# Substitutions in a nanobody against a DUF4224 domain-containing protein

The target was a DUF4224 domain-containing protein from Comamonadaceae.

Target sequence: MAVASPFLTEAEIDQLTSPVKQHAAQARRLCALLGVKDLPRRPDGLPIVGRALAEERLNQVGSKRPASNAFNWSK

Starting nanobody, numbered sequentially along the chain: QVQLVESGGGLVQAGGSLRLSCAASGSTSNILGYGWYRQAPGKQRELVAAIKFLGSTNYGDFVKGRFTISRGNAKNTVYLQMNSLSVEDTAVYYCAATKLRFDGSTTTYWGQGTQVTVSS

Computed backbone of the complex, before any changes:
């Protein structure tokens, strides 16, 4: 596991938004996924996403954790 | 769409260690995280450890620092290092992966399980 930068890498963004390749479309996908209205962009168009925010919001996908499950399993 | 194969289970003496592996294959993009769960006879399945896409981890309360979840670098492999095992850790251990679908919902895939038996 690499030491995390304060922002998501292009590889992390590509993996999270696969198969979407266009940076504008990736930004829209990430806004929906992370529950934010807008994301700043690099001059090349890549969305700029704070790692701490992404971690917080991605932990909420699959939301309520029954019996301390990491991903919304109710078993 | 995602296949998970666990390995590394077996018989071990109390106080001993095991390392479980989970190999993911198929359509593995958009996986938000991996988890290890366990189920002993007559008990509910319970979370052992989870590792999220961005690296954060969490553990079931019973783990108490004895187990460590980790991921292979560029590979879709997840590990569970289990130390200081006790008979209460005897269970079938399952690997799980949660995939984000394009519509924003999630789907979770499960492995077949690997038996861990701890003898006293």
């Amino acid at each position: 596991m690499a030491v995390a930068s304060p922002f998501l890498t292009e590889a992390e963004i590509d993996q999270l938004t696969s198969p979407v390749k266009q940076h504008a479309a990736q930004a829209r996908r990430l806004c929906a996924l992370l529950g934010v209205k807008d994301l700043p962009r690099r001059p090349d168009g890549l969305p700029i996403v704070g790692r701490a925010l992404a971690e917080e919001r991605l932990n909420q996908v699959g939301s309520k954790r029954p019996a301390s499950n990491a991903f919304n399993w109710s078993k | 769409q995602v296949q998970l194969v666990e390995s590394g289970g077996g018989l071990v003496q109390a106080g001993g260690s095991l390392r479980l592996s989970c190999a993911a294959s198929g359509s593995t993009s958009n996986i938000l995280g991996y988890g290890w769960y366990r189920q002993a006879p007559g008990k509910q399945r319970e979370l052992v450890a989870a590792i999220k896409f961005l690296g954060s981890t969490n553990y079931g309360d019973f783990v108490k620092g004895r187990f460590t979840i980790s991921r292979g670098n560029a590979k879709n492999t997840v590990y569970l290092q289990m130390n200081s095992l006790s008979v209460e850790d005897t269970a079938v251990y399952y690997c799980a992966a949660t995939k984000l679908r394009f519509d924003g919902s999630t789907t979770t895939y499960w492995g077949q399980g690997t038996q861990v038996t701890v003898s006293s």

All structures and binding changes described here were predicted by computation, not observed in an experiment.

## Round 1: S29K + L32Y + L54H

The starting nanobody served as the first reference. Its S29 grazed target Q15 and S18, L32 rested on target V61, and L54 nestled among target L8, E12, A54, E55 and L58. Once S29K + L32Y + L54H was in the sequence, predicted affinity was lower. The variant could not be placed reliably on the target. Polar histidine may have suited the partly greasy site poorly, but no single substitution could be blamed.

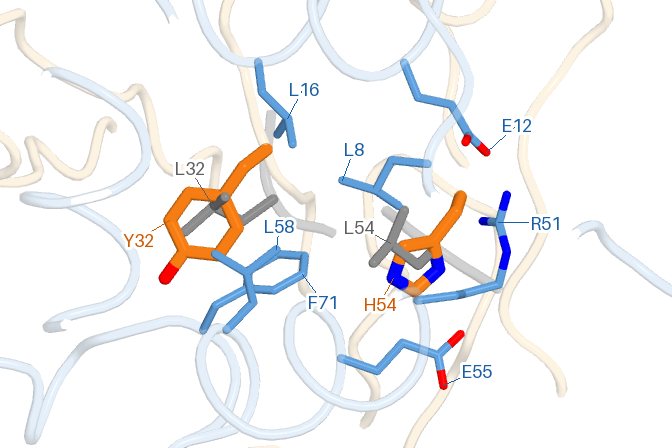
L54H and L32Y are shown near target L8, E12, E55 and L58, with old side chains gray, new ones orange and target residues blue. Throughout, dashed lines are the polar contacts of just the one model drawn; the description keeps to bonds found in a majority of the models.

## Round 2: N30W + Y34V

In CDR1, N30 hydrogen-bonded to the backbone of target Q15, L16 and S18, while Y34 brushed target F71. Following N30W + Y34V, the modelled complex was less stable. Its arrangement was uncertain, and the reference stayed. Bulky tryptophan probably could not reproduce the bonds of asparagine's small amide, though Y34V may also have contributed.

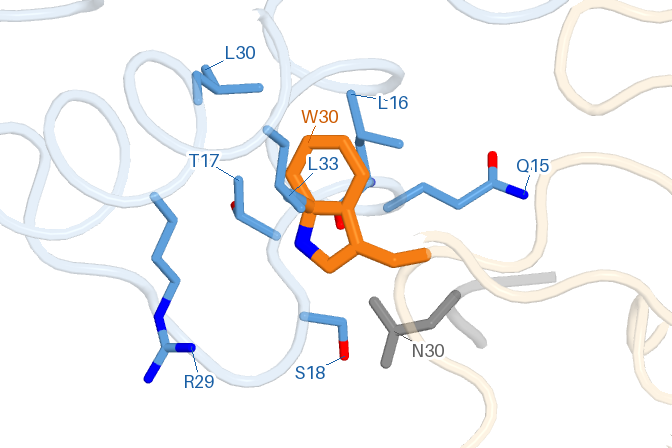
N30W is shown beside target Q15, L16, T17 and S18.

## Round 3: L32M

Binder L32, which lay against target V61, was now changed alone. Once L32M was introduced, the predicted interaction weakened. No dependable binding geometry emerged. Since methionine is also hydrophobic, the result suggested that leucine's branched shape mattered as well as its greasiness.

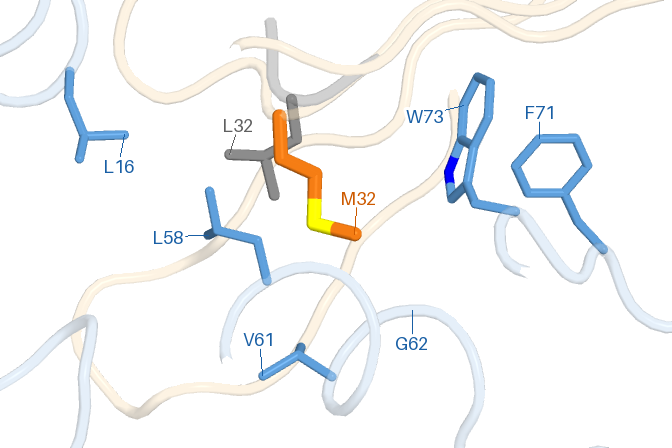
L32M is shown with target L58, V61 and W73.

## Round 4: L100Y + G104V

In CDR3, L100 touched target L33, and G104 had no lasting contact. With L100Y + G104V in the sequence, predicted affinity was higher, and this variant became the reference.

The nanobody shifted on the target. Y100 kept target L33, packed against target L16 and hydrogen-bonded to its backbone. V104 also met target L33 and made a backbone hydrogen bond with target G62. Elsewhere, binder L32 reached target L58, while binder N30 lost a bond to target Q15. Fuller burial of the target's leucines plausibly helped, though the two substitutions could not be credited separately.

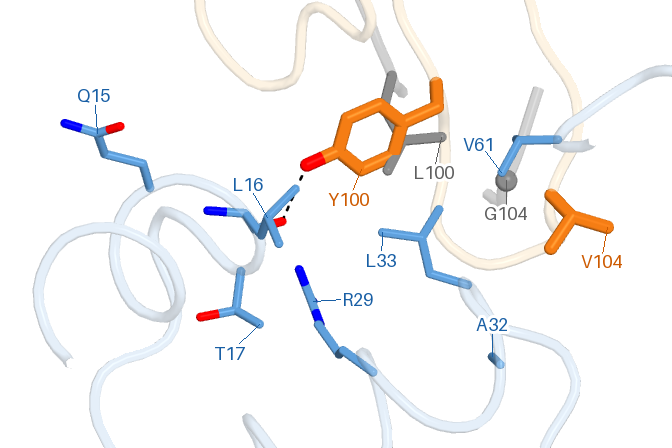
L100Y and G104V are shown with target L16, R29, A32 and L33.

## Round 5: L32W

In the new reference, binder L32 contacted target L58 and V61. Following L32W, the complex was predicted to be much less stable. No trustworthy placement was found. Tryptophan's large double ring was probably too much for a space that accommodated leucine.

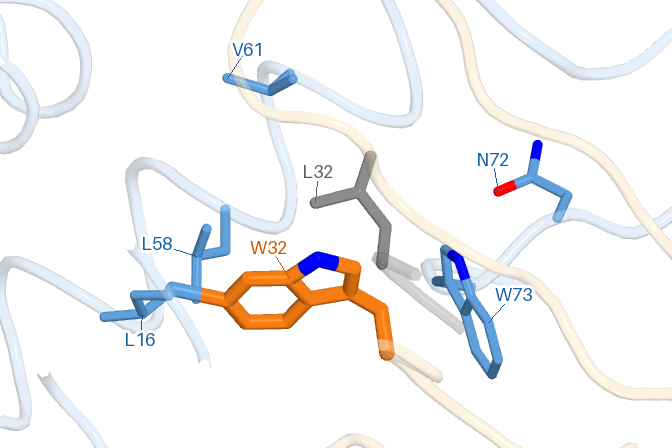
L32W is shown near target L16, L58, V61 and W73.

## Round 6: N30L

Binder N30 still hydrogen-bonded to the backbone of target S18. Once N30L was introduced, the computed interaction weakened sharply. Leucine settled against target L16, while binder Y100 lost both its packing and its hydrogen bond there. Leucine resembles asparagine in size but has no polar group, so this site apparently needed hydrogen bonding more than added hydrophobic surface.

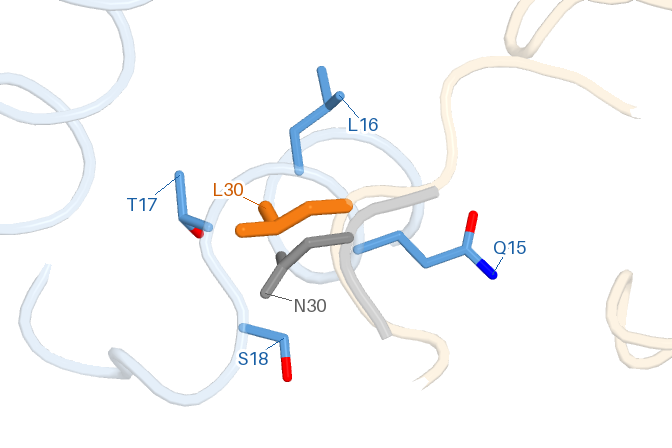
N30L is shown alongside target Q15, L16, T17 and S18.

## Round 7: N58S

N58, in CDR2, made no persistent contact with the target. Once N58S was in the sequence, predicted affinity was essentially unchanged, and the substitution was not kept. Serine did form a hydrogen bond to the backbone of target W73. Such a bond may bring little when it merely replaces one to water.

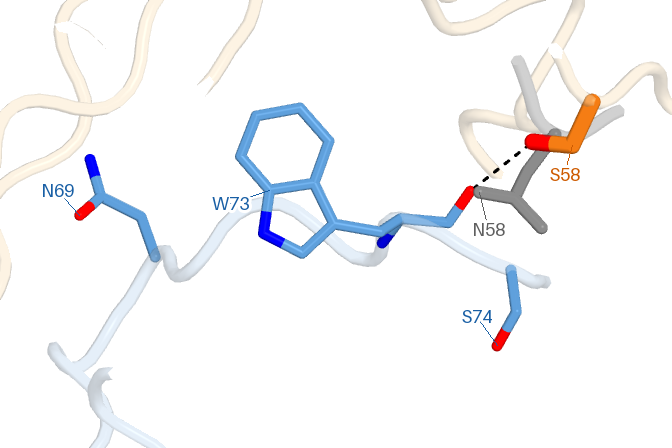
N58S is shown with target N69, W73 and S74.

## Round 8: Y34T + Y100L

Binder Y34 skimmed target F71 and W73, while Y100 engaged target L16 and L33. Following Y34T + Y100L, the modelled complex was less stable. The nanobody moved, leaving T34 only brushing F71 and L100 touching only L33. Backbone bonds formed between CDR3 and target R29, but the one to target G62 disappeared. Losing tyrosine's hold on L16 was one possible cause, and the smaller side chain at position 34 another.

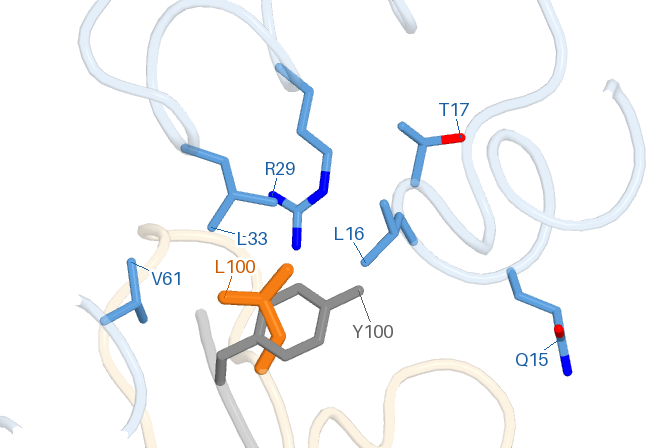
Y100L is shown near target L16, T17, R29 and L33.

## Round 9: L32S + A50V

Binder L32 leaned on target L58 and V61, and A50, in CDR2, on target F71. Once L32S + A50V was introduced, the predicted interaction weakened greatly. There was no reliable structure to inspect. Small, polar serine presumably gave up leucine's hydrophobic packing, although valine's share in the loss remained unknown.

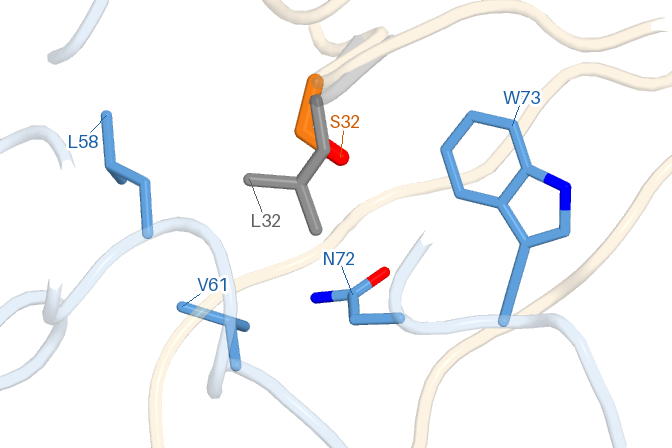
L32S is shown near target L58, V61 and W73, with the variant laid onto the reference's pose.

## Round 10: K52R + T98K + Y100L

K52, in CDR2, hydrogen-bonded to target N59 and packed against it and F71. In CDR3, T98 touched target W73, and Y100 held target L16 and L33. With K52R + T98K + Y100L in the sequence, predicted affinity was higher, and all three were carried into the new reference.

R52 kept its hold on N59 and now lay against W73. K98 contacted both F71 and W73 and hydrogen-bonded to the F71 backbone, while L100 retained only L33. Long basic side chains can lie along aromatic rings while their tips donate hydrogen bonds, which may explain the gain. None was tested alone, but tyrosine at position 100 was evidently dispensable in this combination.

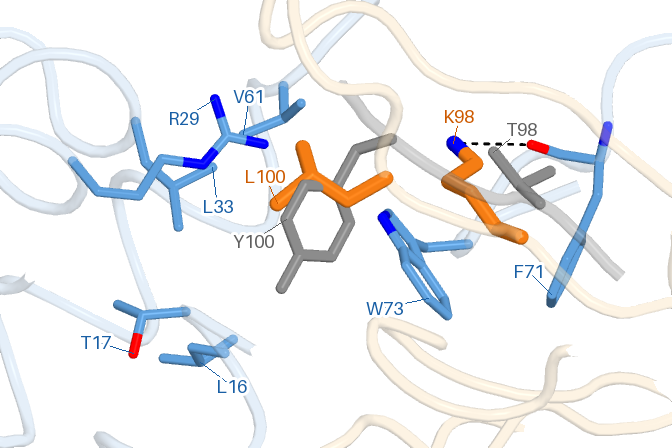
Y100L and T98K are shown with target L16, L33, F71 and W73.

## Round 11: L54K

L54, in CDR2, sat among target L8, E12, A54 and E55. Following L54K, the computed complex was far less stable. The variant had no well-defined binding mode. Two nearby glutamates might seem to invite a positive charge, but leucine was probably packing against their carbon stems along with target L8 and A54, making this effectively a hydrophobic site.

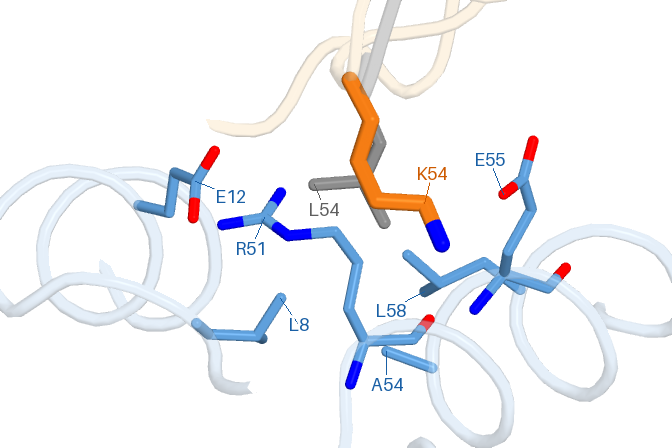
L54K is shown among target L8, E12, A54 and E55, with the variant superimposed on the reference's pose.

## Round 12: F53T

The neighbouring binder residue, F53, spanned E12, Q15 and L16 on a target helix. Once F53T was introduced, the modelled interaction weakened. Threonine reached only Q15, suggesting that a broad side chain was needed to cover adjacent helical turns.

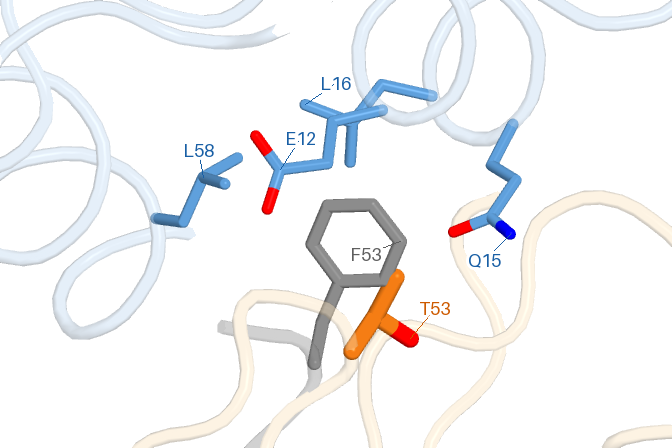
F53T is shown beside target E12, Q15 and L16.

## Round 13: R52E + T108N

Binder R52 contacted target N59 and W73. T108, in CDR3, lay against target A70 and F71 and hydrogen-bonded to the F71 backbone. Once R52E + T108N was in the sequence, predicted affinity was much lower. E52 placed a negative charge near target E55, and N108 merely grazed W73. Charge repulsion and the lost grip on the target's loop could both have contributed.

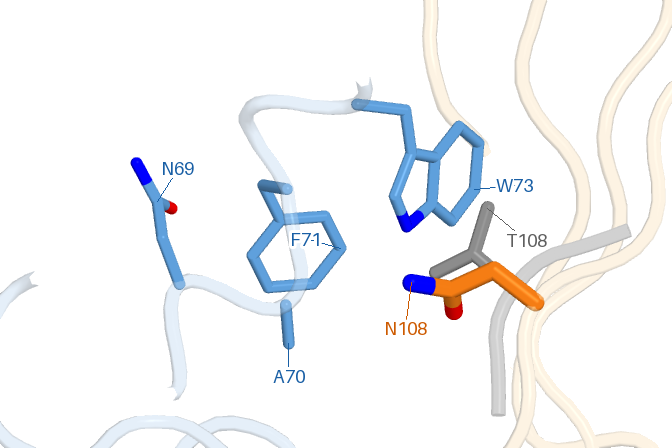
T108N is shown with target N69, A70, F71 and W73.

## Round 14: V104F

Binder V104 rested on target A32 and L33. Following V104F, the complex was predicted to be more stable, and the variant became the reference. Phenylalanine preserved both contacts and extended to target R29, against which binder F102 now also packed. Made alone, this substitution could be credited with the gain, probably because its ring covered more of the helix face.

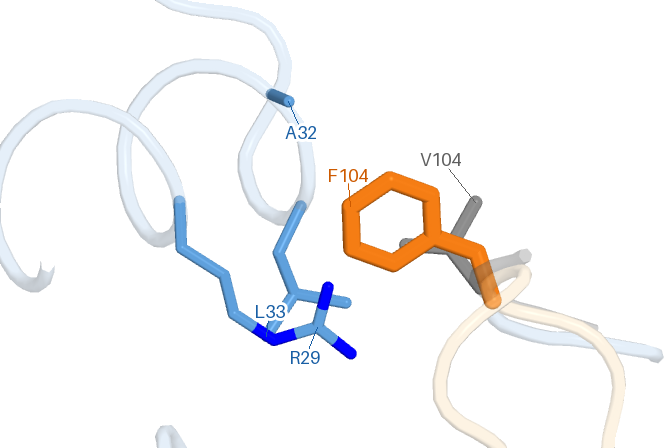
V104F is shown against target R29, A32 and L33.

## Round 15: G35L + L100E + F102W

G35, in CDR1, scarcely reached target F71. Binder L100 touched target L33, and F102 held target R29 through packing and a backbone hydrogen bond. Once G35L + L100E + F102W was introduced, the predicted interaction weakened severely. The new contacts could not be assigned with confidence. A charge beside hydrophobic L33 may have been costly, as may the extra bulk at either other position.

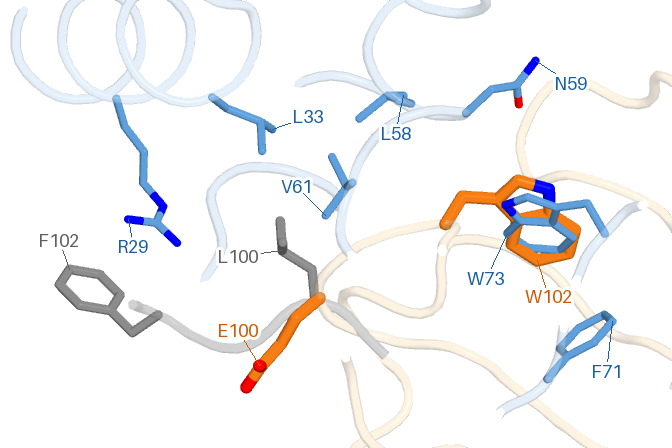
F102W and L100E are shown near target R29 and L33, with the variant overlaid on the reference's pose.

## Round 16: Y34F + A50F + F53I

Binder Y34 lightly touched target F71 and W73, A50 met F71, and F53 covered target E12, Q15 and L16. With Y34F + A50F + F53I in the sequence, computed affinity was far lower. F34 only brushed W73, and I53, like threonine earlier, kept just Q15. F50 contacted both F71 and W73, but binder L32 lost target V61 and W73, and binder Y37 lost F71. Reduced helix coverage and crowding around the target's aromatic rings were both plausible causes.

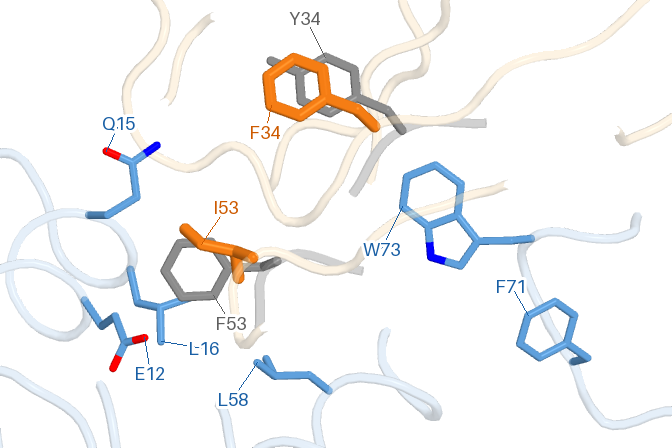
F53I and Y34F are shown with target E12, Q15, L16, F71 and W73.

## Round 17: G33V

G33, in CDR1, made only glancing contact with target F71 and W73. Following G33V, the modelled complex was less stable. Valine packed against W73, but binder L32 lost that same partner, and binder N30 lost its bond to target S18. Adding a branched side chain may have distorted a loop that relied on glycine's flexibility.

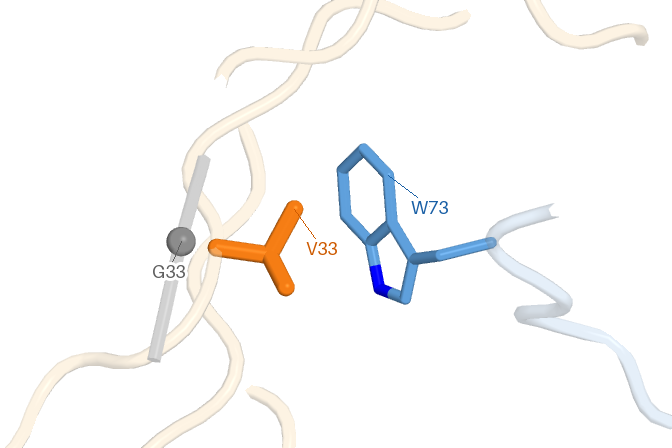
G33V is shown next to target W73.

## What the predictions favored

The best design was the reference from round 14, which differed from the start by K52R + T98K + G104F. It was predicted to bind far better than the starting nanobody, with moderate confidence in the modelled interface.

Final sequence: QVQLVESGGGLVQAGGSLRLSCAASGSTSNILGYGWYRQAPGKQRELVAAIRFLGSTNYGDFVKGRFTISRGNAKNTVYLQMNSLSVEDTAVYYCAAKKLRFDFSTTTYWGQGTQVTVSS

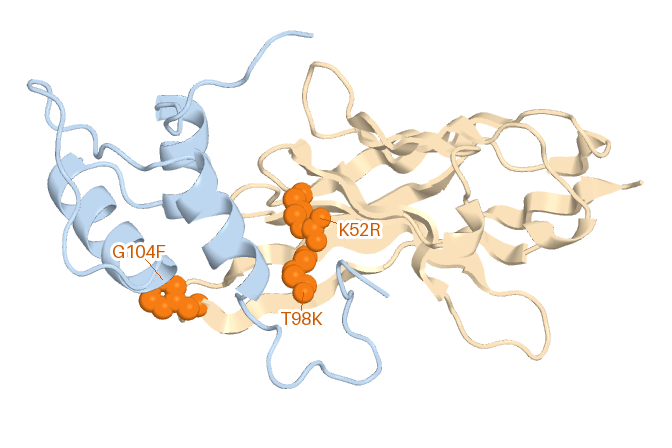
The whole final complex is shown with the target pale blue, the binder pale orange and side chains that differ from the start as orange spheres.

Along the target's helices, the predictions favored hydrophobic side chains of the appropriate shape. These were leucine at binder position 54 against target L8 and A54, phenylalanine at 53 across target E12, Q15 and L16, and phenylalanine at 104 over target R29, A32 and L33. Position 100 could meet L33 with leucine or tyrosine, depending on the accompanying substitutions. In CDR1, they favored asparagine at 30 for hydrogen bonds to the target backbone, leucine at 32 against target V61, and glycine at 33.

Around target F71 and W73, the favored design combined long, basic R52 and K98 with small A50 and T108, although these were only ever varied in groups. Framework residues Y37, R45, L47 and W110 also held this target loop.

The predictions argued against putting lysine at 54, shrinking 53, removing the amide at 30, replacing leucine at 32 or adding bulk at 33. Less directly, they disfavored acidic residues at 52 and 100 and larger ones at 50.